# Side-chain substitutions in a minibinder against a YtkA-like domain

The target is a YtkA-like domain-containing protein from Bacillaceae.

Target sequence: MKKWIVSLGLISIVLAGCGNNGEDSSNNEEIPVFVEASLDVPESAELGEEVSFTVTVMQGSEPVDDADEVVFEIWQGEDREQSEEIEAVPEGDGKYTVQKAFAEDGVYSVQSHVTARDLHTMPKKMITVGDAADQTEQEEENS

Starting binder sequence: SEKEDNEEARDTRDFLKREARKAKRLARRENASKELRDRVDGVIKMLNSMSDKEFKAMYMQGLDLLVFWYLRQIAKAILAQ

Modelled complex:
């Protein structure tokens, strides 16, 4: 989690009027311990190679194996309108995995969508597939 | 980078707008109280009226997480009526 040093008890106080939906089951846990999602995406892959994308979901030091939803959204370049969504398979120890093989060269964005413990986070990484992987090395040699 | 942060904030704002609209549909389907409908409408109004700079500032502080959490509490309250 890259931006949560400012936990806000004030929002919890403002939300005290949420009604009678069973919040008495909490001992002052109006604001939950945040959920962190660590996304593991290989930097590159070959065409047709089956690769695994894994997100590890933790609440503090505890793995979260019962996330409400873990879906991976995958798209090429800037063409997010034609993204593919794949529901991840829970593997235990907070890990959720998809497997995919790419049929076309390109740079792909891989974004996990994790909903757990009434929180949502969606880390994103990129993978370079096929001949596009060779092009990255040339760009950085002259720096 | 600033460009990546801008894209992340925009993606998050679009996601929250979709979640707020889902809560509004739920409120209609379940005949939610006026109070609960007003809370959902308030979130929609906030998300639509903030500038990009204002939303990015909120996002960089992690407050987007609390907006989603708030929508979930509203949805729970609607279903508990």

None of the binders described here has been made or assayed, so every structure and every effect on binding is a prediction.

## Helix 4 at target Asp118 and Phe34

The first round applies R72N to the starting design, which serves as the initial template, and predicted binding is greatly reduced. Arg72, on helix 4 of the binder, forms salt bridges with target Asp68 and Asp118 and also rests against the latter. Asparagine is shorter and uncharged, so it probably cannot engage these carboxylates in the same way. The variant cannot be placed reliably on the target, and Arg72 stays.

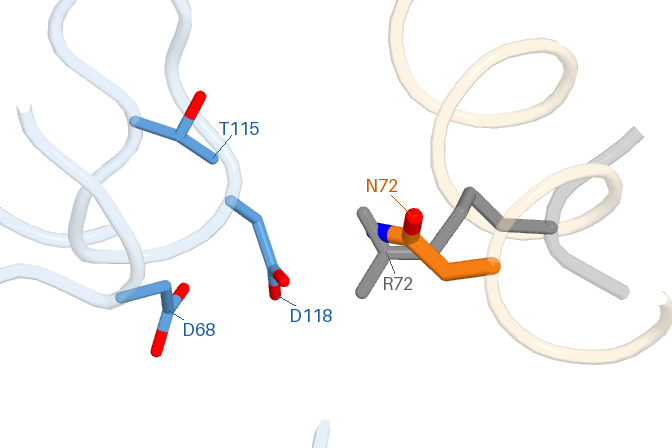
R72N beside target Asp68, Thr115 and Asp118, with the old side chain in gray, the new one in orange and target residues in blue. Only one of the repeated predictions is pictured each time, with dashes for its possible hydrogen bonds; the text follows the consensus of the predictions, so the two can differ.

Round 2 tests F68G, one turn earlier on the same helix, and the variant underperforms the template in silico. Binder Phe68 lies against target Thr115, Asp118, Leu119 and His120, whereas the glycine variant has no well-defined binding geometry. Glycine removes the whole aromatic surface and also tends to destabilize helices, and either effect could account for the loss.

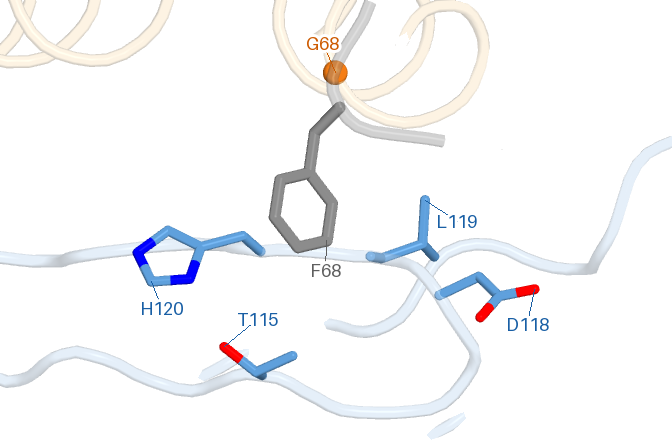
F68G with target Thr115, Asp118, Leu119 and His120.

With Q73D, in round 3, the design is expected to be a weaker binder. Gln73 of the template makes a hydrogen bond to target Asp118. No dependable complex emerges for the variant, but a plausible explanation is that aspartate brings a negative charge close to a carboxylate of the target.

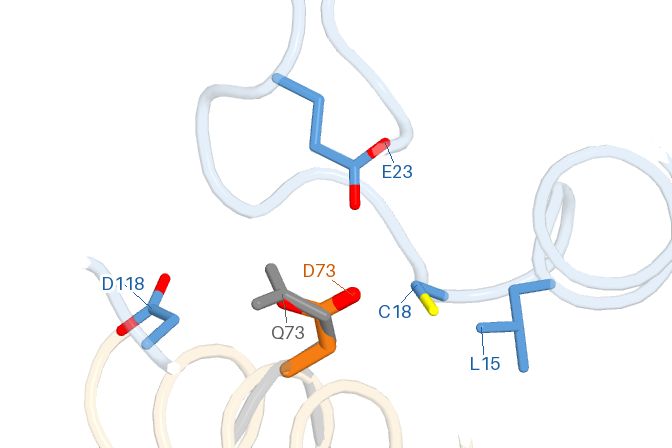
Q73D, laid onto the template's pose, near target Leu15, Cys18, Glu23 and Asp118.

Round 4 introduces L66K, and predicted binding is reduced. Leu66, also on binder helix 4, sits against the ring of target Phe34. With lysine there, the binder moves and the new side chain meets target Ile31 instead. A flexible, charged residue appears to suit this nonpolar loop less well than leucine does. The starting design remains the template.

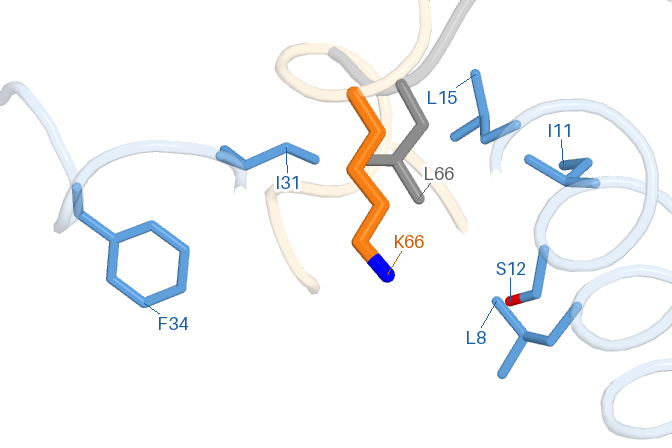
L66K among target residues including Leu15, Ile31 and Phe34.

## Helix 1 at target Met122

The substitution in round 5 is E8T, which outperforms the template in silico by a wide margin. Glu8, on binder helix 1, has no persistent partner, while Thr8 packs against target Met122. The binder also settles differently, bringing its Leu66 onto target Pro32. A small, neutral side chain with a methyl group is probably a better neighbour for methionine than a carboxylate, although the repositioning may contribute too. E8T is carried forward.

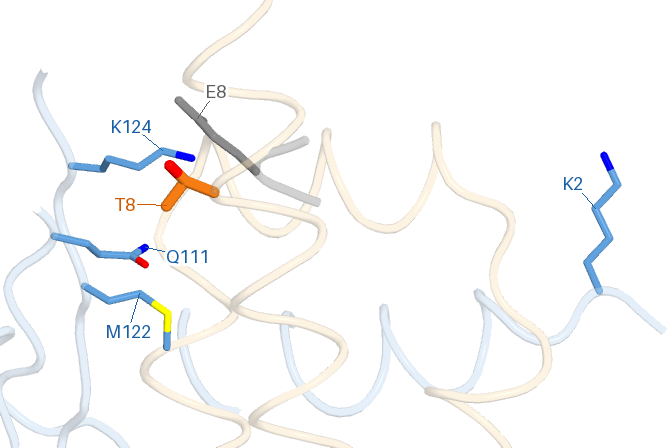
E8T with target Lys2, Gln111, Met122 and Lys124.

Round 6 makes F15E on this new template, and the result is expected to be a much weaker binder. Phe15, two turns further along helix 1, covers target His120 and Met122. The glutamate variant yields no trustworthy arrangement of the two chains. The likely cost is twofold, since aromatic packing is lost and a charge that prefers water is placed against a largely nonpolar surface. Phe15 is retained.

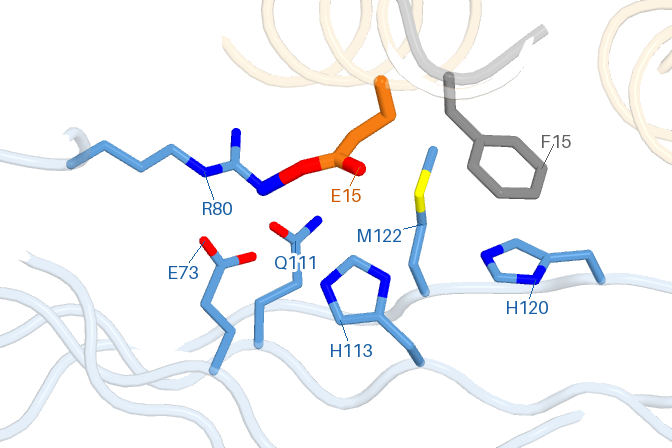
F15E among target residues including Arg80, His120 and Met122.

## Helix 4 between the target's N-terminal helix and Val35

In round 7, L63K leaves predicted binding essentially unchanged. Binder Leu63 has no consistent contact in this template, and in a shifted complex Lys63 only grazes target Val14, Gly17 and Cys18. The position seems exposed enough at this stage to accept a charge, but the substitution is not kept.

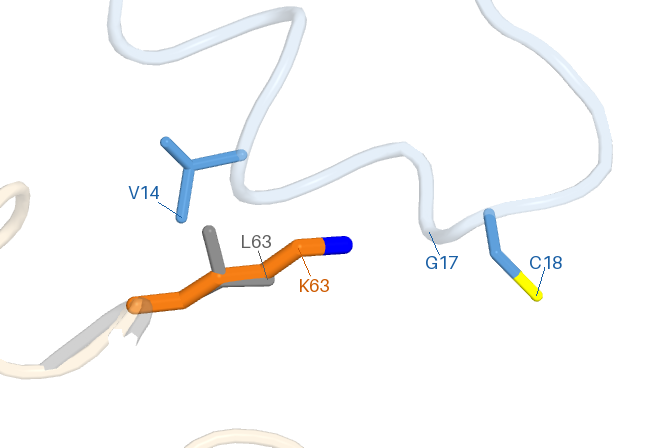
L63K near target Val14, Gly17 and Cys18, with the old binder laid onto the new pose.

Y70H, in round 8, performs about as well as the template in silico. Binder Tyr70 makes only a glancing contact with target Leu10, and His70 has no lasting contact once the binder has shifted. There is apparently little interaction to lose, and the template keeps its tyrosine.

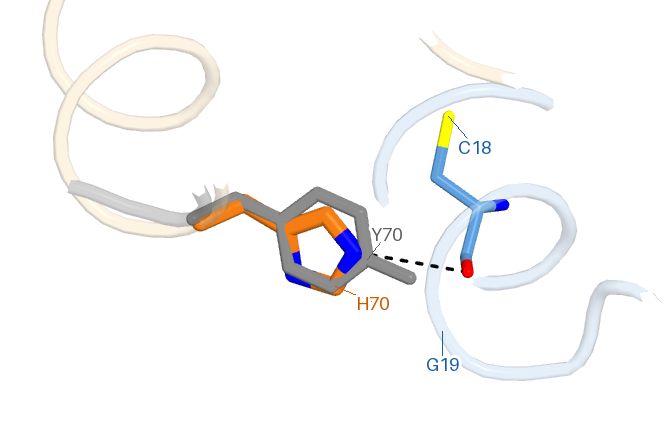
Y70H near target Cys18 and Gly19, with the old binder laid onto the new pose.

Round 9 tests L65Q, and predicted binding is improved. Binder Leu65 lies against target Phe34 and Leu119. Gln65 keeps the contact with Phe34 and adds a hydrogen bond to the backbone of target Val35, which suggests that its methylene groups supply packing while its amide satisfies a polar main-chain group. Elsewhere, binder Thr8 leaves target Met122 and binder Gln73 loses its hydrogen bond to target Asp118, so neither interaction appears indispensable. The template now carries E8T and L65Q.

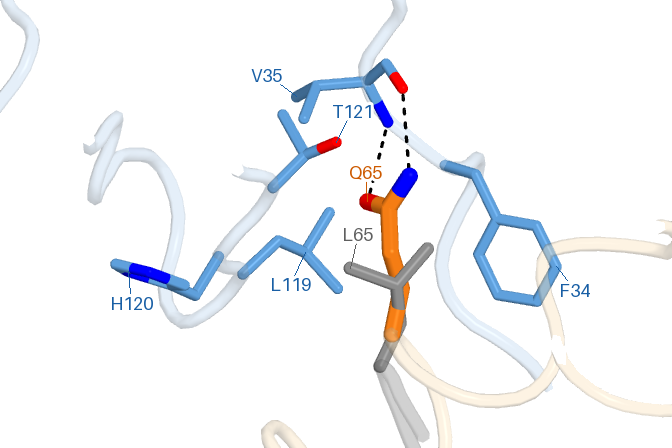
L65Q with target Phe34, Val35, Leu119, His120 and Thr121.

## The flanks and the surface around target Pro32

D5L, in round 10, makes no appreciable difference to predicted binding. Neither aspartate nor leucine at this helix 1 position holds a contact with the target, so the added nonpolar surface presumably has nothing to lie against. Binder Leu66 loses its contact with target Pro32 at no evident cost. The substitution is set aside.

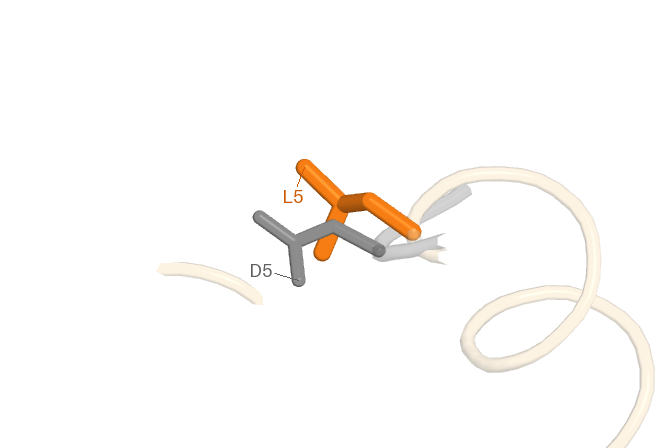
D5L, with no target residue close enough to be drawn.

Round 11 examines W69F, and the variant is expected to bind about as well as the template. Trp69, on binder helix 4, contacts target Cys18, Pro32 and Leu119. Phe69 keeps these partners and also reaches Asp118, so a smaller aromatic ring seems sufficient. Binder Arg72 regains a salt bridge to target Asp68, and binder Gln73 its hydrogen bond to target Asp118, yet these additions bring no net advantage. Trp69 stays.

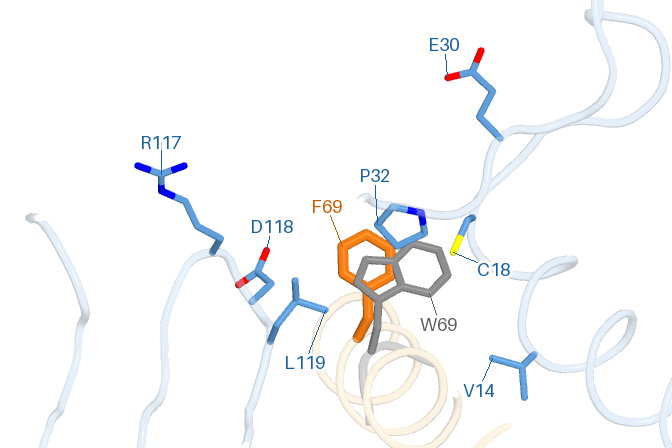
W69F among target residues including Cys18, Pro32, Asp118 and Leu119.

Predicted binding is about the same after M46I, the substitution of round 12. Met46, on binder helix 2, touches target Leu10, and Ile46 lies instead against Gly9 and Ile13 of the same hydrophobic stretch. One nonpolar contact appears to replace another of similar value, and the template is left as it is.

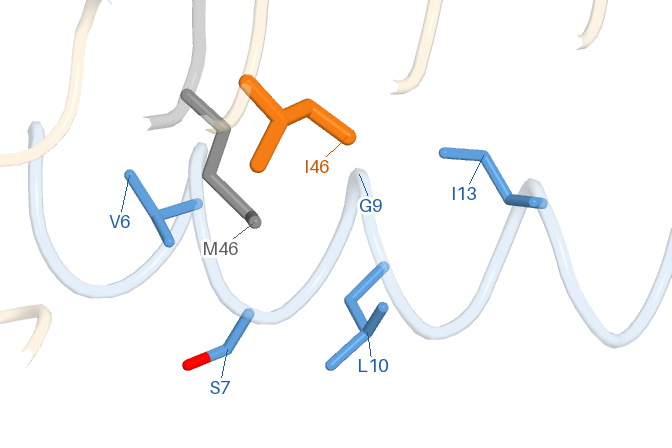
M46I with target Val6, Ser7, Gly9, Leu10 and Ile13.

Round 13 introduces W69V, which strongly underperforms the template in silico. Binder Val69 keeps target Leu119 and picks up Leu15, but it no longer reaches Cys18 or Pro32. A new contact between binder Gln65 and target Leu119 does not compensate. Because phenylalanine is tolerated here and valine is not, the site probably needs a broad side chain with some reach, and hydrophobicity alone is insufficient. The variant is discarded.

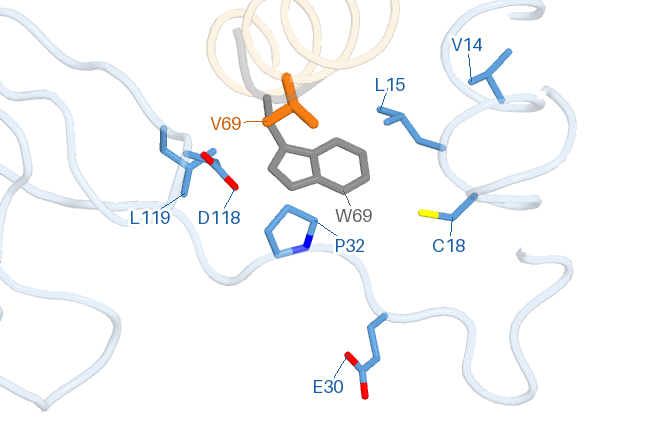
W69V among target residues including Leu15, Cys18, Pro32 and Leu119.

## Helix 1 at the target's Lys124 strand

With E4L, in round 14, the design is expected to be a stronger binder. Glu4, near the start of binder helix 1, only brushes target Lys124, Lys125 and Met126, whereas Leu4 settles against Lys124 and Met126. Although the lysines might seem to call for an acidic partner, the gain probably comes from nonpolar packing against the methionine and the aliphatic stem of Lys124. E4L joins E8T and L65Q in the template.

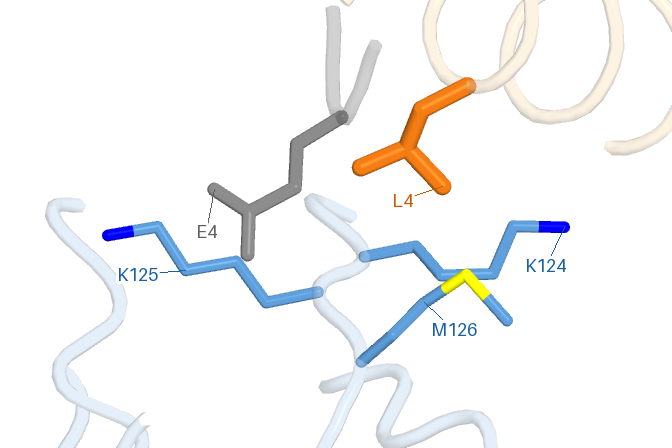
E4L with target Lys124, Lys125 and Met126.

## The helix 4 face and the surface of helix 2

Round 15 tests Q73R, and predicted binding holds roughly level. In this template binder Gln73 is only marginally in contact with target Asp118, and Arg73 finds no stable partner despite its complementary charge. The binder shifts, and its Asp11 comes to rest against target Gln111. Taken with Q73D, which was made on an earlier template, the result suggests that position 73 tolerates neutral or positive residues better than a negative one. Gln73 is retained.

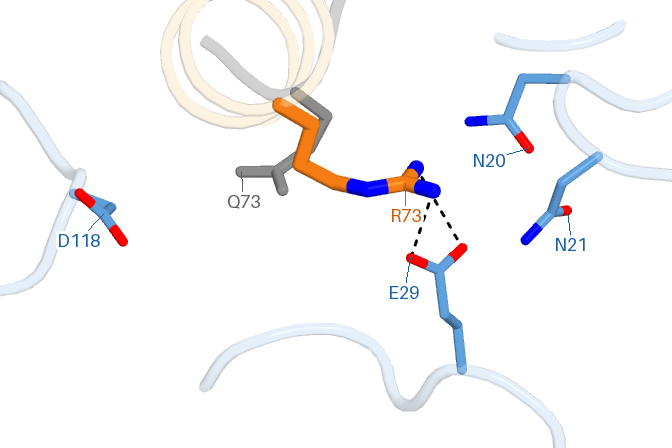
Q73R with target Asn20, Asn21, Glu29 and Asp118.

In round 16 the substitution is Q65W, and predicted binding is sharply reduced. Binder Trp65 spreads over target Ile31, Pro32, Phe34 and Leu119 but lacks the hydrogen bond that glutamine makes to the Val35 backbone. As the binder moves, its Leu63 and Leu66 both leave target Phe34 and its Asp11 loses a hydrogen bond to target Gln111, although its Gln73 recovers the bond to target Asp118. Leucine also lacks the backbone bond, so the bulk of the indole may impose a further cost by displacing its neighbours. Gln65 stays.

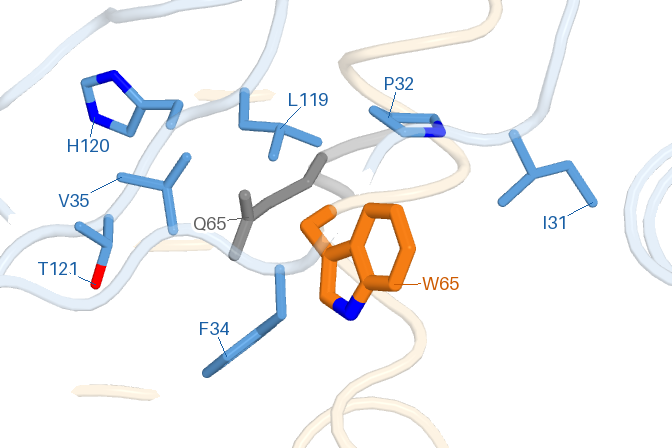
Q65W among target residues including Ile31, Pro32, Phe34, Val35 and Leu119.

Round 17 makes E35S, which is on a par with the template in silico. Neither Glu35 nor Ser35, on binder helix 2, engages the target steadily, which probably explains why charge and size matter little here. The substitution is not adopted.

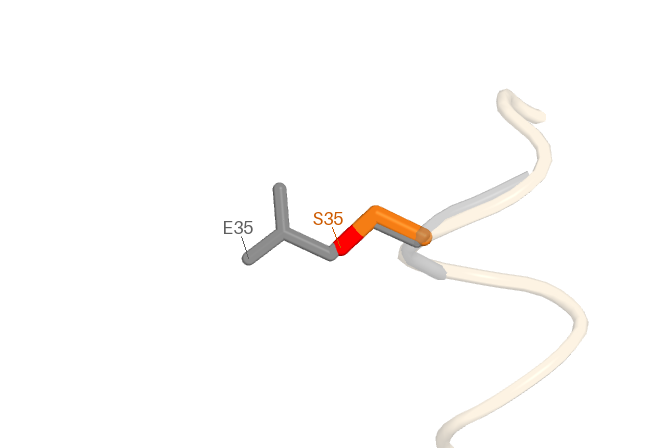
E35S, with the old binder laid onto the new pose and no target residue close enough to be drawn.

## The interface as a whole

The best design is the template from round 14, which combines E4L, E8T and L65Q and is expected to be a much stronger binder than the starting design. Its interface is modelled with confidence.

Final binder sequence: SEKLDNETARDTRDFLKREARKAKRLARRENASKELRDRVDGVIKMLNSMSDKEFKAMYMQGLDQLVFWYLRQIAKAILAQ

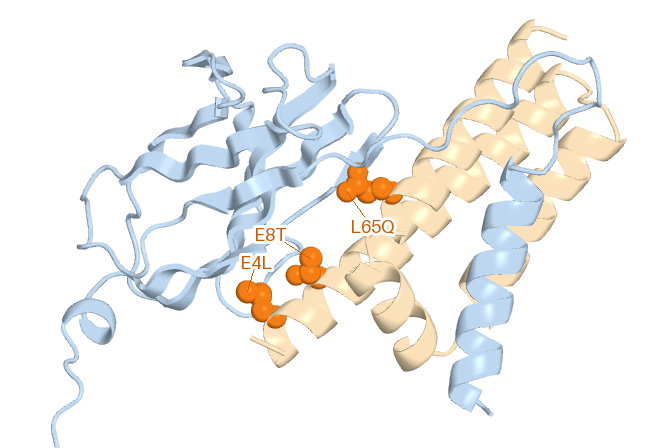
The whole final complex, with the target in pale blue, the binder in pale orange and the side chains that differ from the start as orange spheres.

The predictions favor an interface carried by binder helices 4 and 1. On helix 4, they favor long, positive side chains facing target Asp118, supplied by Arg72 and the unvaried Lys76. They also favor an aromatic ring at position 68 against target Leu119 and His120, tryptophan or phenylalanine at 69 against target Pro32, and a nonpolar residue at 66 against target Phe34. At position 65, glutamine is preferred to both leucine and tryptophan, apparently because it can pack while bonding to the target backbone.

On helix 1, the preferred residues are phenylalanine at 15 over target His120 and Met122, leucine at 4 against target Lys124 and Met126, and threonine rather than glutamate at 8. Binder Asp11 pairs with target Arg80 and Lys124, and binder Glu7 with Lys124, although no round tests either position.

The changes to avoid, according to the predictions, are shrinking the side chains at binder positions 68 and 72, replacing the ring at 69 with a small residue, placing acidic residues at 4, 8, 15 or 73, putting lysine at 66, and crowding position 65. The substitutions tried at positions 5, 35, 46, 63 and 70 leave predicted binding much as it was.